The starting design is a minibinder of 77 residues: PSPLEIAKMLAPRLIRITEIIIPSLAHKIKVEADHADDDDDDDDDVREVLAELRREEAKAKEILKLLKQLQFWLNQQ

Its target is large ribosomal subunit protein uL10 from an Acidobacteriota bacterium, possibly just one domain of it: MKTKEQKSQEISELTQEIGNASNAFLIDFKGITVPQVTELRKQVRDTHSGYLVVKNTLALIALKDSPIVAMREQFNGPTAIAFNATDAVVLAKALTKFAKDVPAVRFKGAMLNGQVVPAEQIQTIANLPSREEIVAKLLYVLQSPIRGLATVLQANIRNLAVVIDQIGKQKGVVAGS

Computed backbone of the complex, before any changes:
Amino acid sequence: MKTKEQKSQEISELTQEIGNASNAFLIDFKGITVPQVTELRKQVRDTHSGYLVVKNTLALIALKDSPIVAMREQFNGPTAIAFNATDAVVLAKALTKFAKDVPAVRFKGAMLNGQVVPAEQIQTIANLPSREEIVAKLLYVLQSPIRGLATVLQANIRNLAVVIDQIGKQKGVVAGS
Amino acid sequence: PSPLEIAKMLAPRLIRITEIIIPSLAHKIKVEADHADDDDDDDDDVREVLAELRREEAKAKEILKLLKQLQFWLNQQ
Repeated sequence: MKTKEQKSQEISELTQEIGNASNAFLIDFKGITVPQVTELRKQVRDTHSGYLVVKNTLALIALKDSPIVAMREQFNGPTAIAFNATDAVVLAKALTKFAKDVPAVRFKGAMLNGQVVPAEQIQTIANLPSREEIVAKLLYVLQSPIRGLATVLQANIRNLAVVIDQIGKQKGVVAGS
Repeated sequence: PSPLEIAKMLAPRLIRITEIIIPSLAHKIKVEADHADDDDDDDDDVREVLAELRREEAKAKEILKLLKQLQFWLNQQ
């Protein structure tokens, strides 16, 4: 039995850790073994993401003001939250890869870019190509003229791809220093 | 404005325009397919127009898919 002070501390920690997250995945891990949980935590950590097993009642109190609360019906049974503020796709790929190897792991839902999505959309997010792949594919499609499309529209799509490539390069330079 | 702000403004506009173009191409394909059933003797010309329209529709659909994926990436920023 936890004291009022212990429950308050858990709520505060949950609020601080997950409150800054824009991406979160709710996971049901019923039937997963201790070595499997250990491996899952490791793989989530390798994506620079957090992983917390939560008590459902405390989590609902802590995340009361978060968009995650829209999934309150999913806070039953064993619940863990994997979260980050940076890259939903990388985390989704890691989680879906693990779930393929360990079918006992099920998704209850997710928050992506601050918006709640159903669990069915998680695989779609995991299958998204990298920014570099998307830019390369878009530029490749645009190499061949589109006769029914206005040249101005095609040029604007090309310019968008170039701008996105520049954004990625700027982040790479900062990370390198 | 920053490159990121420009991209965030531009992506939804390009998506919307592409979403409008695709049904227009589908309609043109239907009209040309109906002409292929006519008694005209220009079957090779109609077949070439249909092939080009179908290639354009496929490209527009691929572009729309890629633009939506880019928009998701932009919203992560």

Two binder helices lie against a largely hydrophobic surface. The first follows the target from Leu149 to Ile167. The second runs from the target's Arg147 loop, past Leu138 and Ile134, to a patch around Ala88 and Leu112. All structures and binding effects here are computed, not measured, and may be mistaken. Each round edits the best design so far, called the template.

## Round 1: Position 17

In the binder's first helix, Ile17 rests against target Leu153. What follows from changing isoleucine 17 to serine?

The variant is a better predicted binder and becomes the template. Ser17 still touches Leu153, so the contacts do not explain the gain. Perhaps isoleucine, which branches close to the backbone, fits awkwardly here.

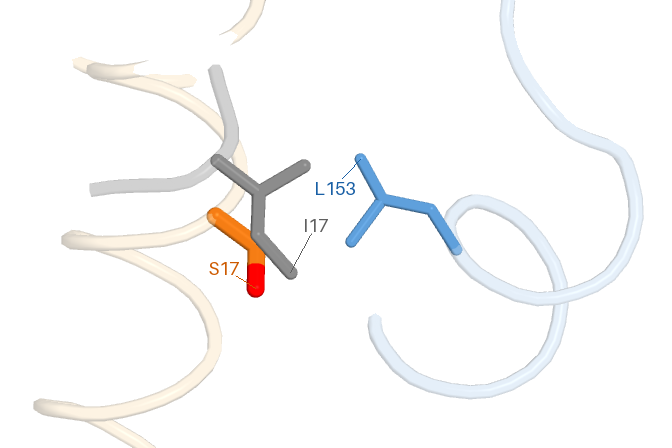
Isoleucine 17 to serine beside target Leu153, with the old side chain gray, the new one orange and target residues blue. Only one of the repeated predictions is pictured each time, with dashes for its possible hydrogen bonds; some don't hold up in repeat predictions, and the text doesn't count them.

## Round 2: Positions 69 and 77

Binder Gln69, in the second helix, touches target Leu128, Pro129 and Ile134, while the terminal Gln77 touches target Lys171. What happens on changing glutamine 69 to phenylalanine and glutamine 77 to tryptophan?

The pair is predicted to weaken binding greatly and is dropped. Phe69 loses Pro129, Trp77 spreads over target Arg131, Ile164, Ile167, Gly168 and Lys171, and binder Gln76 loses its hydrogen bond to the backbone of target Ala88. The rings may displace the binder's end, though neither can be blamed alone.

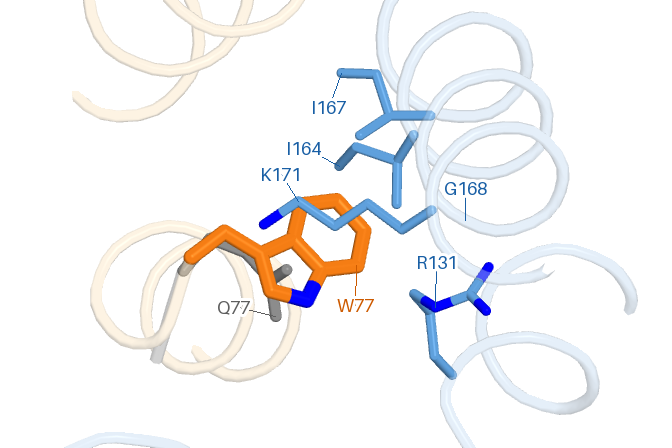
Glutamine 77 to tryptophan, with target Arg131, Ile164, Ile167 and Lys171.

## Round 3: Position 66

Leu66, in the second helix, nestles against target Ile134, Lys137 and Leu138. How does leucine 66 to phenylalanine fare?

This design is expected to be a much weaker binder, and the template stays. It cannot be placed reliably on the target, so its contacts are unknown. A site that suits leucine may lack room for a rigid ring.

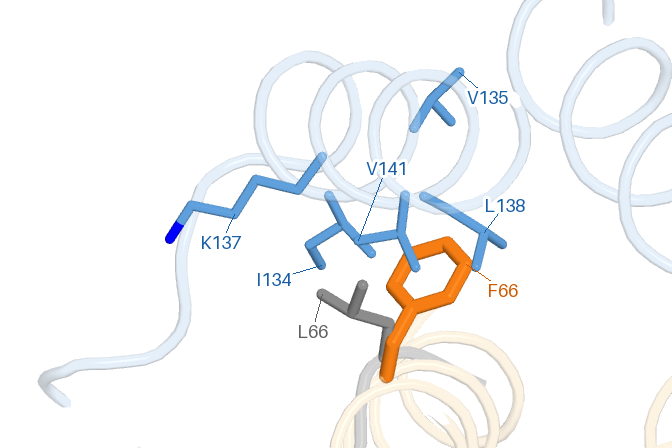
Leucine 66 to phenylalanine, overlaid on the earlier pose near target Ile134, Lys137 and Leu138.

## Round 4: Position 56

Glu56, in the second helix, touches target Ile146 and hydrogen-bonds to the backbone of Arg147 and Gly148. What does glutamate 56 to glutamine do?

Predicted binding is about the same, so glutamate stays. Gln56 touches Ile146 and Arg147 and keeps only the Arg147 backbone bond. The negative charge appears dispensable, plausibly because an amide can also bond to backbone.

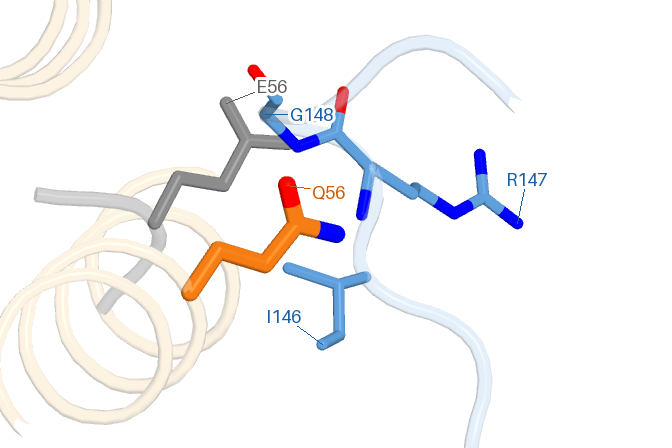
Glutamate 56 to glutamine, with target Ile146, Arg147 and Gly148.

## Round 5: Positions 59 and 67

On the second helix, Lys59 lies across target Val141 and Ile146 and bonds to the Ser144 backbone, while Leu67 meets target Ile157. What comes of lysine 59 to arginine with leucine 67 to phenylalanine?

Together they are predicted to impair binding, and neither is kept. Arg59 bonds to the backbone of target Ser144 and Pro145 but leaves Val141 and Ile146. Phe67 adds target Leu138, which binder Ile63 loses, and first-helix contacts shift too. The larger side chains may disturb hydrophobic packing, but their separate effects are unknown.

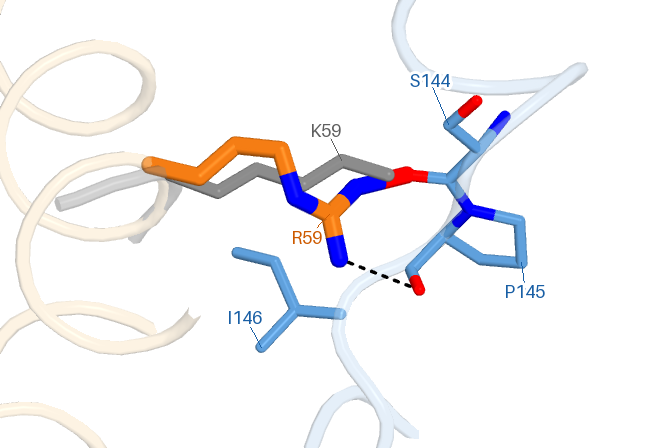
Lysine 59 to arginine near target Ser144, Pro145 and Ile146, with the old binder overlaid on the new pose.

## Round 6: Positions 69 and 73

Binder Gln69 touches target Leu128, Pro129 and Ile134, and one turn along, Trp73 leans on target Ser130 and Arg131. What is the effect of glutamine 69 to tryptophan plus tryptophan 73 to glutamate?

The result is a far poorer predicted binder and is set aside. No dependable model of the complex emerges. Bulk at 69 could be responsible, as could an acid at 73, or both.

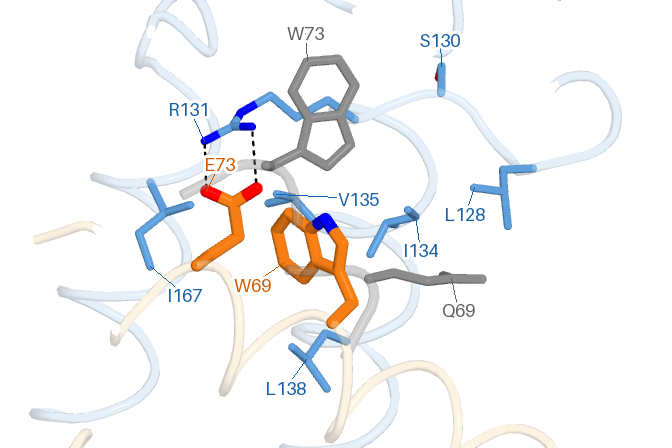
Glutamine 69 to tryptophan and tryptophan 73 to glutamate, with target Leu128, Ser130, Arg131 and Ile134.

## Round 7: Position 69

The template still has Gln69 against target Leu128, Pro129 and Ile134. How does glutamine 69 to methionine compare?

Predicted binding hardly moves, and the edit is not adopted. Met69, similarly sized and flexible, touches the same three residues, which suggests that glutamine's polar tip contributes little.

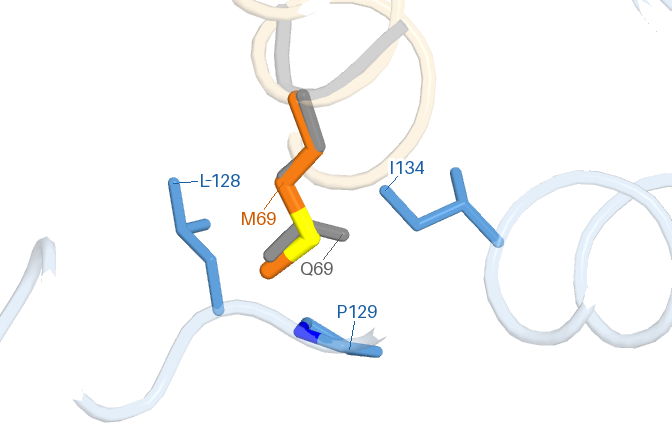
Glutamine 69 to methionine, with target Leu128, Pro129 and Ile134.

## Round 8: Positions 46 and 56

Val46, in the second helix, has no consistent target contact, while binder Glu56 touches target Ile146 and bonds to the Arg147 and Gly148 backbone. What about valine 46 to isoleucine with glutamate 56 to aspartate?

The combination is predicted to improve binding, and both edits enter the template. Ile46 also lacks a steady partner, and Asp56 keeps Ile146 and the Gly148 bond. The shorter acid may fit the loop more neatly, or isoleucine may favor the helix more than valine does. The credit cannot be divided.

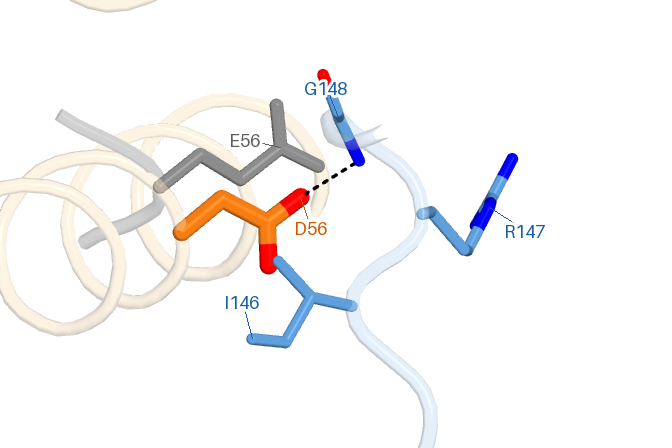
Glutamate 56 to aspartate, with target Ile146, Arg147 and Gly148.

## Round 9: Position 4

Early in the first helix, Leu4 touches target Ile167. What does leucine 4 to phenylalanine bring?

Expected binding stays level, and leucine remains. Phe4 also touches Ile167. Binder Leu70 gains target Leu160, while binder Gln76 and Gln77 lose hydrogen bonds to target Asn113 and Lys171, so the changes may offset each other.

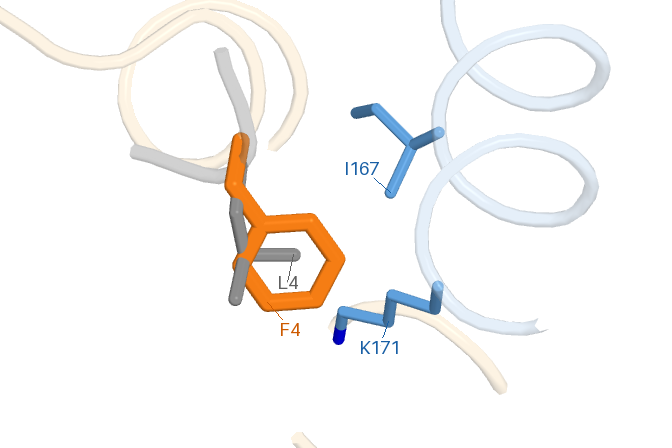
Leucine 4 to phenylalanine, with target Ile167 and Lys171.

## Round 10: Position 6

Ile6, also in the first helix, makes no lasting contact with the target. Does isoleucine 6 to threonine matter?

The predicted binder is comparable, so the template stands. Thr6 has no regular target partner either, which probably explains why a polar group is tolerated.

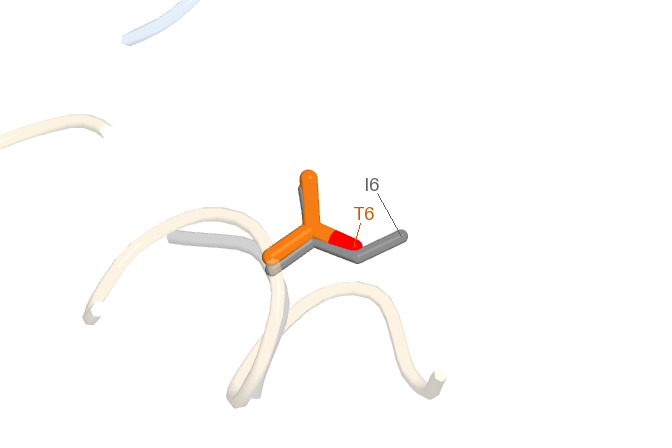
Isoleucine 6 to threonine, with no target residue near enough to draw.

## Round 11: Position 52

Glu52, in the second helix, lies against target Arg147 and forms a salt bridge with it. What results from glutamate 52 to arginine?

Binding is predicted to stay much the same, and glutamate is retained. Arg52 still touches Arg147, now pairing like charges, and binder Phe72 loses target Leu112. The salt bridge seems to add little, perhaps because water screens the charges.

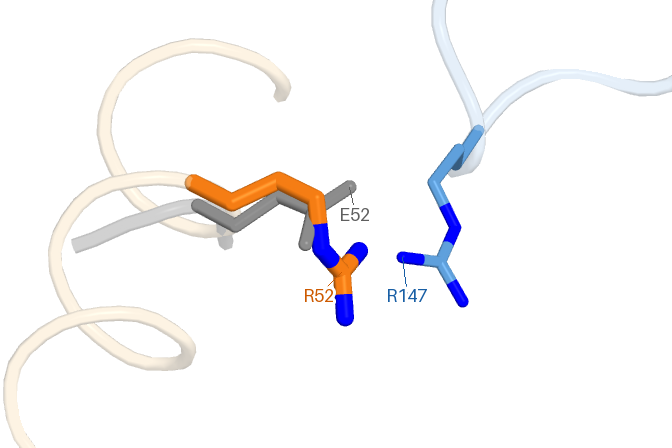
Glutamate 52 to arginine, with target Arg147.

## Round 12: Position 70

Leu70, in the second helix, contacts target Ile134 and Ile164. How does the design respond to leucine 70 to lysine?

The edit is predicted to diminish binding sharply and is discarded. The variant has no trustworthy placement on the target. A likely cause is the cost of burying a charge between two hydrophobic side chains.

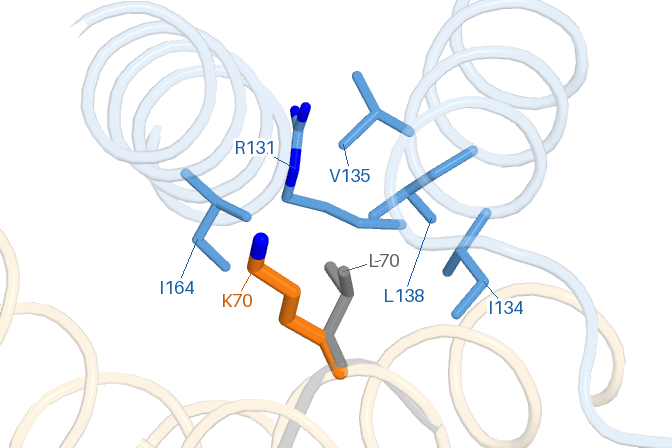
Leucine 70 to lysine, overlaid on the earlier pose near target Ile134, Leu138 and Ile164.

## Round 13: Position 69

Binder Gln69 reaches target Leu128, Pro129 and Ile134. What happens when glutamine 69 to glycine removes its side chain?

Predicted binding is essentially unchanged, and glutamine stays. Gly69 only grazes Ile134, and binder Gln76 loses its bond to target Asn113. Taken with methionine, this suggests that packing at 69 supplies little, though large rings there may still interfere.

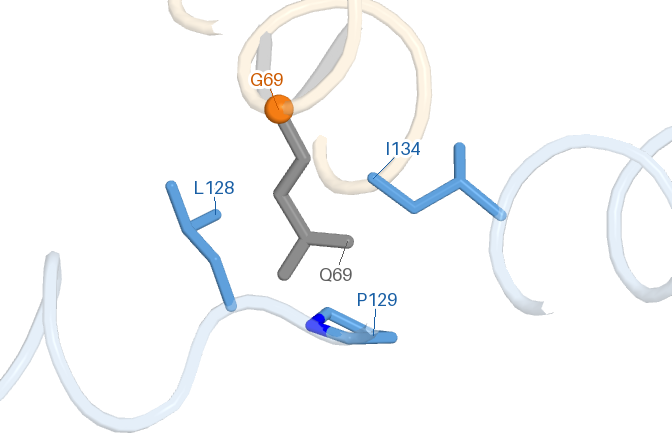
Glutamine 69 to glycine, with target Leu128, Pro129 and Ile134.

## Round 14: Position 17

Binder Ser17 sits against target Leu153. Where does serine 17 to methionine lead?

The variant is expected to bind about as well, so serine stays. Met17 keeps the Leu153 contact. Since both small and long side chains serve, isoleucine's drawback may lie in its shape more than its size or hydrophobicity.

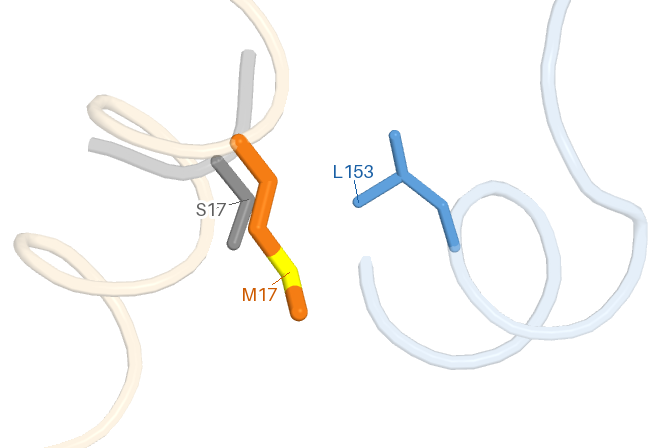
Serine 17 to methionine, with target Leu153.

## Round 15: Position 73

In the current template, Trp73 touches target Arg131, Ile164 and Gly168. What does tryptophan 73 to arginine do?

It is predicted to strengthen binding and joins the template. Arg73 forms a salt bridge with target Asp87, bonds to the Pro129 backbone and touches Val89 and Arg131. Binder Phe72 gains a backbone bond to target Asn113, and binder Ala7 and Ile63 gain packing, although binder Leu4 and Gln76 lose contacts. Arginine's long reach and charged tip probably engage polar partners that tryptophan leaves unused.

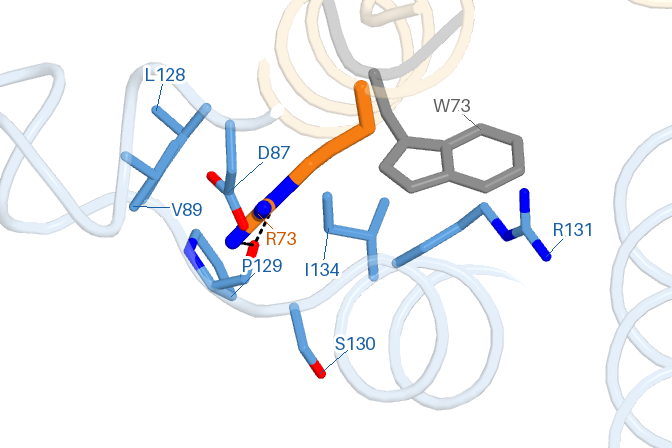
Tryptophan 73 to arginine, with target Asp87, Val89, Pro129 and Arg131.

## What the target favors

The best design carries Ser17, Ile46, Asp56 and Arg73, has a confidently modelled interface, and is a far better predicted binder than the start: PSPLEIAKMLAPRLIRSTEIIIPSLAHKIKVEADHADDDDDDDDDIREVLAELRRDEAKAKEILKLLKQLQFRLNQQ

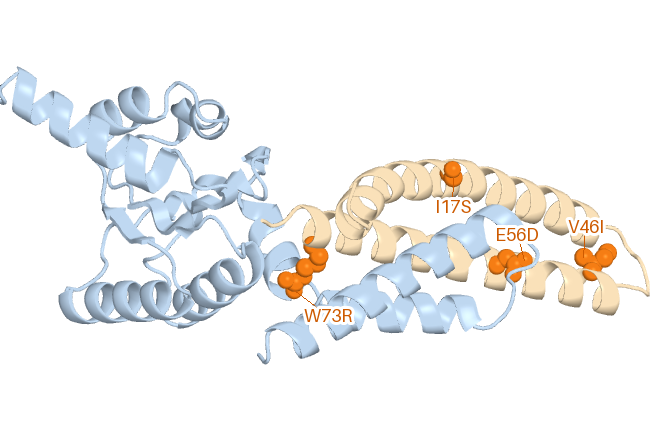
The final complex, with the target pale blue, the binder pale orange and side chains that differ from the start as orange spheres.

The predictions favor an aliphatic core, with binder Leu66 and Leu70 against target Ile134, Leu138 and Ile164. Binder Leu14, Ile21, Ile63 and Phe72 extend the hydrophobic face in the model, though no edit tests them. At the edges, the predictions favor arginine at 73, reaching target Asp87, and serine or methionine over isoleucine at 17. Every residue tried at 56 hydrogen-bonds to the target's loop backbone, and aspartate's advantage appears only alongside Ile46. Binder positions 4, 6 and 52 tolerate the edits tried, and 69 accepts methionine or glycine.

The predictions argue against phenylalanine at 66 and lysine at 70. They also disfavor three pairs, each judged only as a whole: Arg59 with Phe67, Phe69 with Trp77, and Trp69 with Glu73.